Shaping a nanobody against bacterial phosphoglycolate phosphatase

The nanobody covered a patch of bacterial phosphoglycolate phosphatase made of helices, a short strand and neighbouring loops, where hydrophobic and charged side chains lay close together.

Target: MYNTYIFDLDGTLLDTITDLAASCNYALRTHGMPEHSVDDVRRFVGNGVRKLMERAIPHGAENPDFEATFATFREHYMHHSLDTTQPYPGIPEVLAELKARGCRLAVVSNKMMAATVELCRHFFPDTIEVAIGEHEAEGIRKKPAPDTVFAALRELGVEKDRAVYVGDSDVDVQTAANSGLPCISVLWGFRDRDFLIQHGAKTFISAPSELLL

Starting nanobody: EVQLVESGGGLVQPGGSLRLSCAASGFTFSDSAMSWVRQAPGKGLEWIGRIEFSGSTDYNPSLKSLVTISRDNSKNTLYLQMNSLRAEDTATYYCAKINEYSVRRGSDLRAFDYWGQGTTVTVSS

Co-folded model of the target and the binder:
């Protein structure tokens, strides 16, 4: 049916929330600001790391210590993104089977470009071919714009007519729609079913193995 | 516009050492992963190793003890140090830029979007 899979990373392929929350809270603590629960940070993720810290820092971008606190987050995360991060159970096996079926696999994310590539090279070097993170300085708009999806398809050298988008959030649903791709919403990630339905999700799976059906 | 220019090749005796350089321009070198690849006369391309923008390295297991890849981001320069050279190390050595979006293993040569012209190393007494 589909021959090309475009995956979100955080909350879809990798369980990154503990490491993101640790780096977020390290930055907040370093600059004397209130920390957040893991659940709070989970709600902040999806629109890039600057937006994550805008949501986490008191008064957001208007805080005079915003840039220093954000810099602390970026530095800490680049050294701690692998502390607890792991693929969700079943993901490595499903990616291997999709590859064995001749499917083409890519990642698109609003996460920092360097972290996106490093995580994918570490966890998925035999299956994922292409990973595109936040790259707006090069004229590629972040999700929910379709730019990263079109760039991934171009890098793979494939047409979108048999491609599918797989993600866990409202940003993913909108990205797929803006790209003209069908969207499969996963229920093991950062958002629950009710939230996803409210944001237009229509196709759900509860386990990675369901991608093979 | 992307340019990779290798230098430092030449004739070296068996057991000798050689340091190759690759001058890079036309892209943000400090954000890029880079690789060395070689081709012995009449043979196919052989991946030597990769260096990430962070400085982390990954090597062809068969060459790991013989080579060291390093980089100087302030000079936009990639280096290959080769030691204990043998006649079979005679090859053209290429610097290659890894496609910024590729997450394939370094041994998968489809990962490279730009190649240098190569520098020839001859190991002979």
């Amino acid at each position: 049916m589909y021959n090309t899979y475009i995956f979100d990373l955080d909350g879809t392929l990798l369980d990154t929330i503990t490491d993101l929350a640790a780096s977020c809270n390290y930055a907040l603590r370093t600059h004397g600001m209130p920390e957040h629960s893991v659940d709070d940070v989970r709600r902040f993720v999806g629109n890039g790391v600057r937006k994550l810290m805008e949501r986490a820092i008191p008064h957001g971008a208007e805080n005079p210590d915003f840039e220093a606190t954000f810099a602390t987050f970026r530095e800490h995360y680049m050294h701690h993104s692998l502390d607890t991060t792991q693929p969700y159970p079943g993901i490595p096996e499903v990616l291997a089977e999709l590859k064995a079926r001749g499917c083409r696999l890519a990642v698109v994310s609003n996460k920092m470009m360097a972290a996106t590539v490093e995580l994918c090279r570490h966890f998925f070097p035999d299956t994922i071919e292409v990973a595109i993170g936040e790259h707006e300085a090069e004229g590629i708009r972040k999700k929910p714009a379709p730019d990263t999806v079109f760039a991934a398809l171009r890098e793979l050298g494939v047409e979108k007519d048999r491609a599918v988008y797989v993600g866990d959030s409202d940003v993913d649903v909108q990205t797929a729609a803006n790209s003209g791709l069908p969207c499969i919403s996963v229920l093991w990630g950062f958002r629950d079913r009710d939230f996803l339905i409210q944001h237009g999700a229509k196709t759900f799976i509860s386990a990675p193995s369901e991608l093979l059906l | 516009e992307v340019q990779l220019v290798e230098s430092g090749g030449g004739l070296v005796q068996p057991g000798g050492s050689l340091r190759l350089s690759c001058a890079a321009s036309g892209f943000t070198f400090s954000d890029s992963a880079m690789s060395w690849v070689r081709q012995a006369p009449g043979k196919g391309l052989e991946w030597i190793g990769r260096i990430e923008f962070s400085g982390s390295t990954d090597y062809n297991p068969s060459l790991k003890s013989l080579v060291t890849i390093s980089r100087d981001n302030s000079k936009n320069t990639l280096y290959l140090q080769m030691n204990s050279l043998r006649a079979e190390d005679t090859a053209t050595y290429y610097c290659a830029k890894i496609n910024e979006y590729s997450v394939r293993r370094g041994s998968d040569l489809r990962a490279f979007d730009y190649w240098g012209q190569g520098t020839t190393v001859t190991v002979s007494s």

All structures and outcomes came from comparing computed models, not from measurement. Numbering ran sequentially along each chain, not by an antibody scheme, and residues belong to the binder unless marked as the target's. Each variant was built on the working design, the best up to that point.

The first swap, I98T, changed a CDR3 isoleucine that grazed target R121. Relative to the starting design, it made an equivalent predicted binder and was not kept. Threonine also just brushed the arginine, suggesting that neither side chain contributed much.

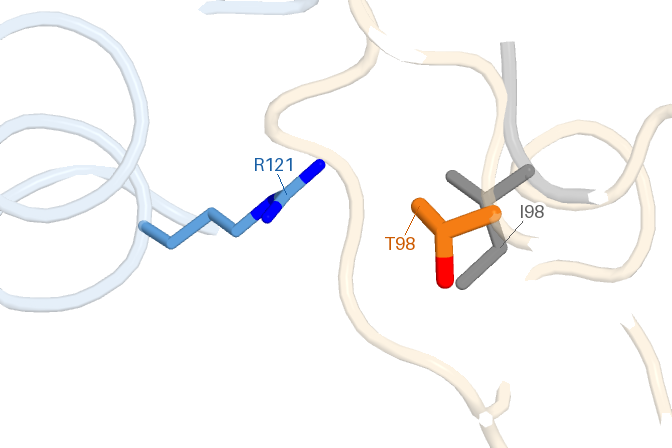
I98T beside target R121, with the old side chain gray, the new one orange and target residues blue. Here and below, any dashes link polar atoms that lie close in one sampled model; the text counts only contacts that most of the models share.

Y101V replaced a CDR3 tyrosine that lay against target M113, I132, H135 and E155 and hydrogen-bonded to that histidine. Once it was made, the binder was predicted to grip about as tightly as before, and tyrosine stayed. Valine touched target V130, I132 and E155 and preserved a backbone hydrogen bond to target A131, which may have mattered more than the ring.

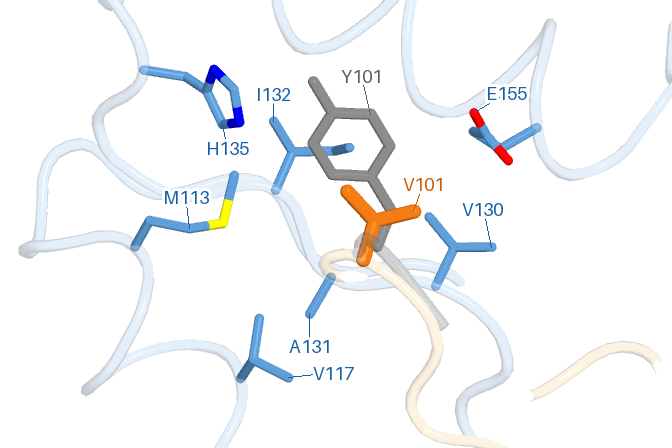
Y101V among target M113, V130, A131, I132, H135 and E155.

F53M+E100R+R110G altered a CDR2 phenylalanine resting on target A114, a CDR3 glutamate against target H135, and a CDR3 arginine with no lasting contact. All told, this variant bound more strongly in the prediction and became the working design. M53 still touched target A114, while R100 formed a salt bridge with target E138. Replacing a negative charge with a positive one near that acid plausibly helped, though no swap was tested alone.

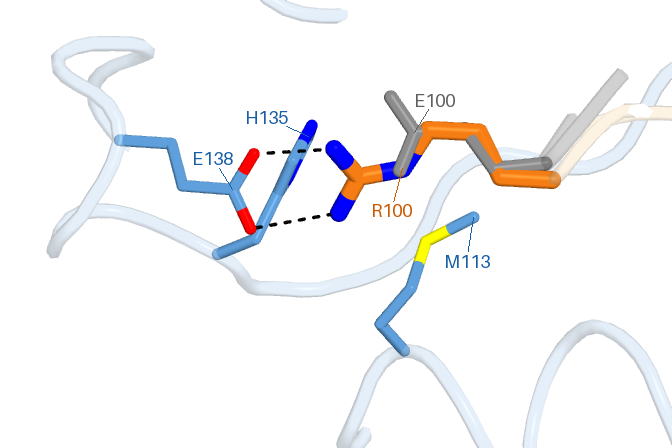
E100R near target M113, H135 and E138.

In S54F+N99D+V103Y, the old CDR2 serine had hydrogen-bonded to target E118, and N99 had skimmed target R121 and E155. V103, in CDR3, had nestled among target C120, R121 and I128 through A131. The swaps greatly weakened predicted binding and were dropped. No reliable bound arrangement emerged. Tyrosine may have been too large for the valine's niche, but the other swaps could also have been responsible.

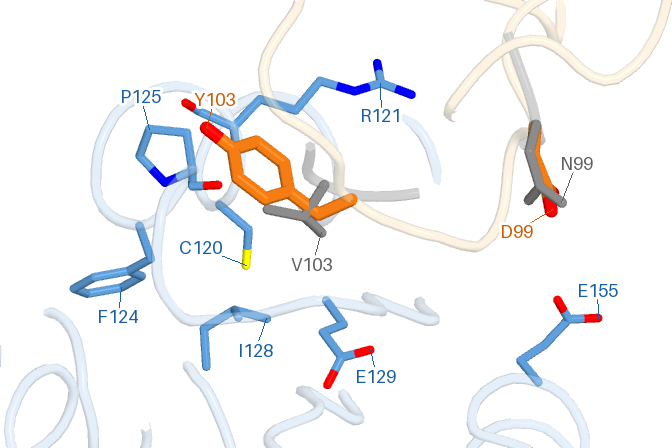
V103Y and N99D laid onto the earlier design's pose, near target C120, R121, I128, E129 and E155.

M53F+I98E+R100I changed the methionine on target A114, the isoleucine beside target R121 and the arginine paired with target E138. Binding after these swaps was reduced, as modelled, so the working design stood. F53 touched target M78 and A114, E98 formed a salt bridge with target R121, and I100 leaned on target H135. The new ion pair perhaps failed to make up for the lost one.

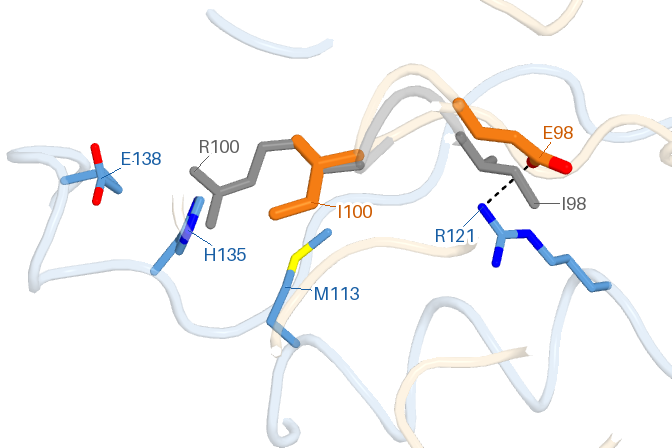
R100I and I98E with target M113, R121, H135 and E138.

M53F+I98E+G106P repeated the swaps beside target A114 and R121 and replaced a CDR3 glycine that had no stable partner. Predicted binding went down sharply, and the variant was discarded. E98 again paired with target R121, but V103 lost its packing against target V130 and A131. Proline restricts the backbone and may have distorted the loop, although the repeated swaps remained suspects.

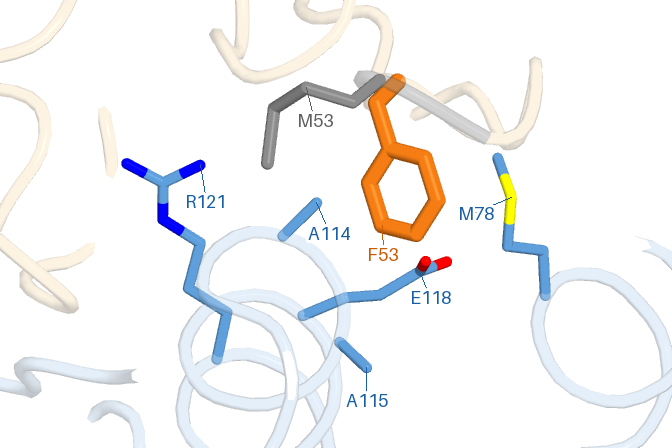
M53F near target M78, A114, E118 and R121.

F112V shrank a CDR3 residue that made no sustained contact with the target. Compared with the working design, it gave a better predicted binder and was carried forward. Valine made no such contact either, so the contacts did not explain the gain. An effect on the loop's shape was one possibility.

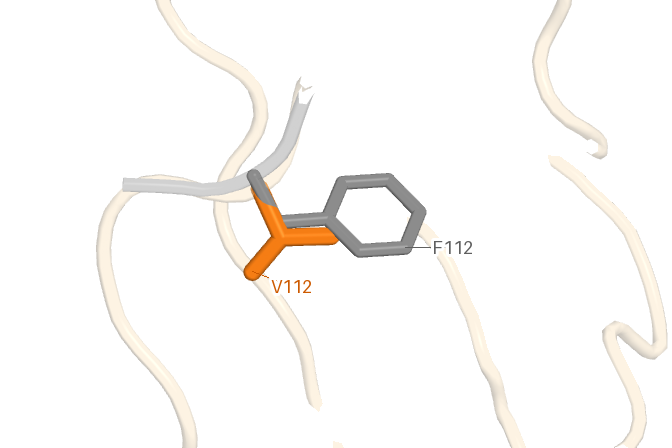
F112V, with no target residue close enough to be drawn.

T28D+N99A+G106S involved T28 in CDR1 and G106, neither engaged with the target, and N99, which by then had a backbone hydrogen bond with target R121. With these swaps made, the binder was expected to grip more loosely, and they were left behind. A99 lost that bond, S106 found no partner, and D28 sat near target E138, where repulsion between the acids may have added to the cost.

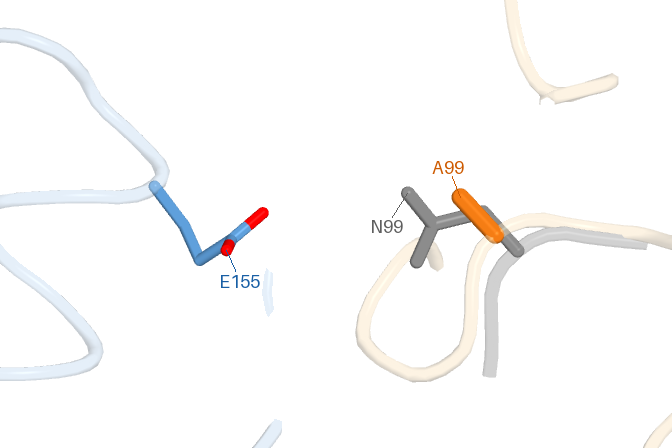
N99A beside target E155.

F29L+E52Y+M53F changed a noncontacting CDR1 residue, the methionine on target A114, and a CDR2 glutamate that lay against target E118 and formed a salt bridge with target R121. Overall, the variant bound far more weakly in the model and was rejected. L29 remained unengaged, F53 reached target V117 and E118, and Y52 packed against target E118 and R121. The missing salt bridge was a likely cause.

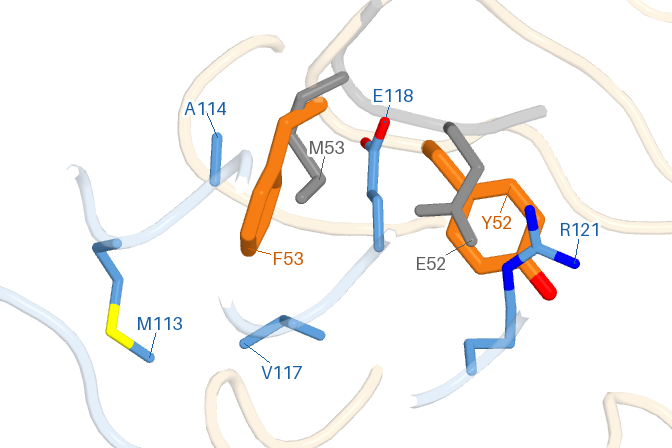
M53F and E52Y near target A114, V117, E118 and R121.

E52Y was then made alone, removing the same partner of target R121. It severely weakened predicted binding and was not retained. Tyrosine lay against the arginine but could not balance its charge, and S54 lost its hydrogen bond to target E118. This swap was thus enough to produce a large loss by itself.

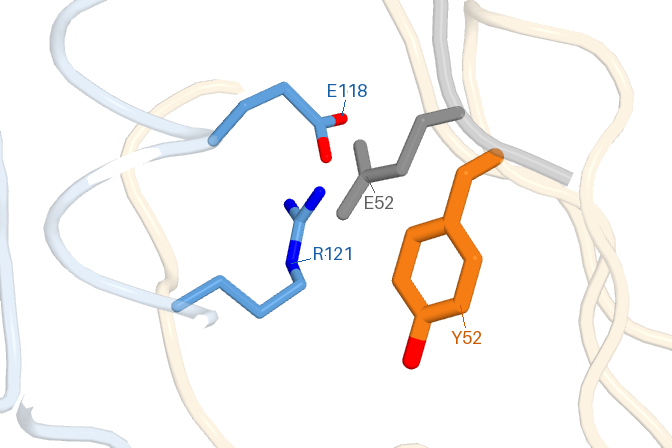
E52Y beside target E118 and R121.

S56N+G106S+A111G changed a CDR2 serine that only brushed target E118, plus CDR3 residues without persistent contacts. Computed binding after these swaps was improved, and this became the working design. N56 hydrogen-bonded to target E118 and the backbone of target M78, S106 grazed target R121, and G111 stayed unengaged. Nearby, R105 gained a backbone hydrogen bond with target P125. The longer amide probably reached partners that serine could not, though the CDR3 swaps may have shared the credit.

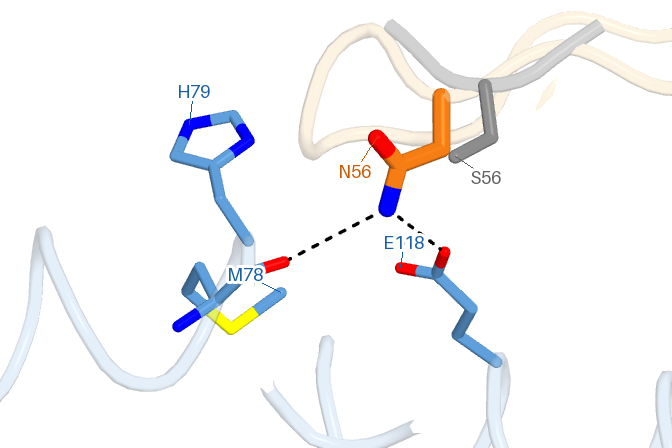
S56N near target M78, H79 and E118.

E52G+Y101F+R104I removed the glutamate paired with target R121, the hydroxyl of the tyrosine bonded to target H135, and a CDR3 arginine lightly touching the region around target E129. Predicted binding went down, so none was kept. G52 made no contact, F101 kept its packing without the histidine bond, and I104 rested on target E129. A new salt bridge from R50 to target E118 may have softened the loss of E52.

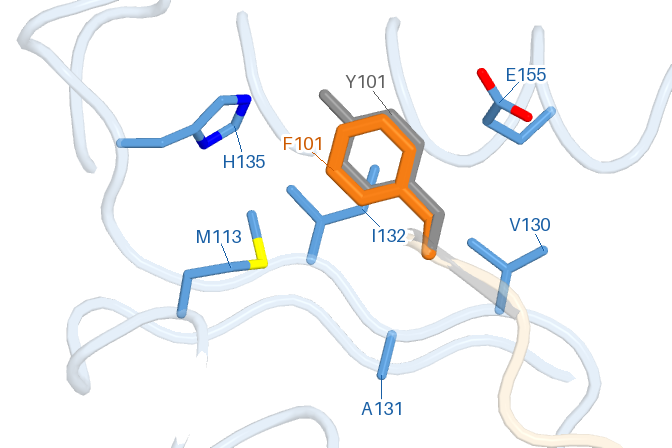
Y101F among target M113, A131, I132, H135 and E155.

E52Y was tried again on the updated working design, where the glutamate still paired with target R121. Relative to that design, it made a much poorer predicted binder and was set aside. Tyrosine again lay on the arginine, while R50, M53 and S54 each lost packing. The ring apparently unsettled CDR2 as well as removing its negative charge.

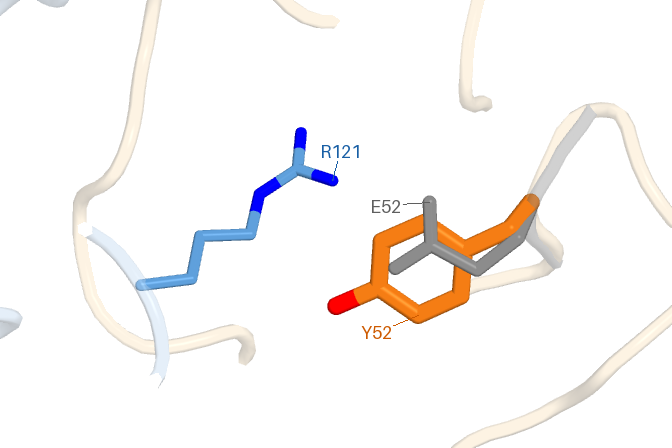
E52Y beside target R121, with the old binder laid onto the new pose.

R50D+E52K+V103H reversed the charges of the CDR2 residues next to target R121 and replaced the valine tucked between the target's helix and strand. Once these swaps were made, the binder was expected to hold far more loosely, and they were abandoned. The model could not place it with confidence. Lysine facing arginine, or polar histidine in a largely hydrophobic niche, could have accounted for this.

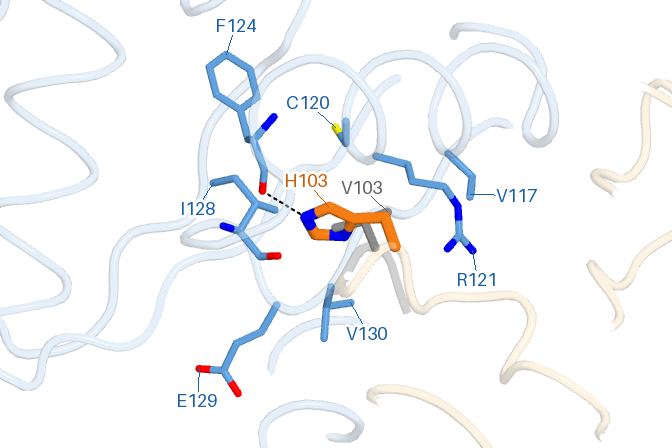
V103H among target V117, C120, R121, I128, E129 and V130.

R50N+M53K+R104Y replaced the arginine lying against target R121, the methionine on target A114 and V117, and the arginine skimming target P125 and E129. In sum, the variant bound far more weakly in the prediction and was not adopted. N50 and K53 lost steady contact, Y104 touched only lightly, and N56 let go of target E118. A charged lysine probably suited the hydrophobic patch poorly, though its effect was not isolated.

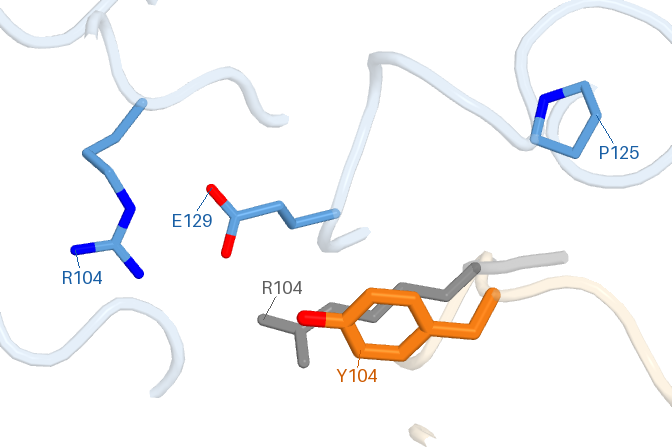
The binder's R104Y swap near the target's own R104, P125 and E129.

The best design carried F53M+S56N+E100R+G106S+R110G+A111G+F112V. It was predicted to bind far better than the start, with a confidently modelled interface.

Final nanobody: EVQLVESGGGLVQPGGSLRLSCAASGFTFSDSAMSWVRQAPGKGLEWIGRIEMSGNTDYNPSLKSLVTISRDNSKNTLYLQMNSLRAEDTATYYCAKINRYSVRRSSDLGGVDYWGQGTTVTVSS

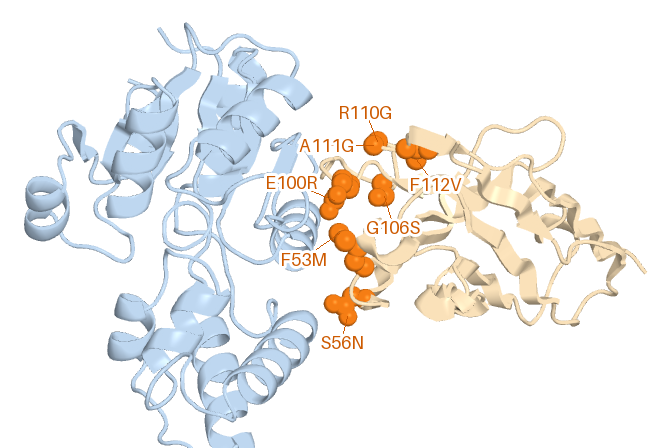
The final complex, with the target pale blue, the binder pale orange and side chains that differ from the start as orange spheres.

The predictions favored an acidic side chain at binder position 52, facing target R121. Around it, the preferred CDR2 had hydrophobic M53 on target A114 and V117, and polar S54 and N56 hydrogen-bonding to target E118. In CDR3, positions 101 and 103 paired their backbones with target A131 and E129. Position 101 accepted tyrosine or valine, while compact V103 filled its niche. Positive R100 and R105 met target E138 and D126, and valine was preferred to phenylalanine at 112 despite having no steady contact.

The clearest thing to avoid was tyrosine at 52. On the weaker evidence of combined swaps, the predictions also disfavored large rings at 103, lysine at 52 or 53, proline at 106 and added negative charge near target E138.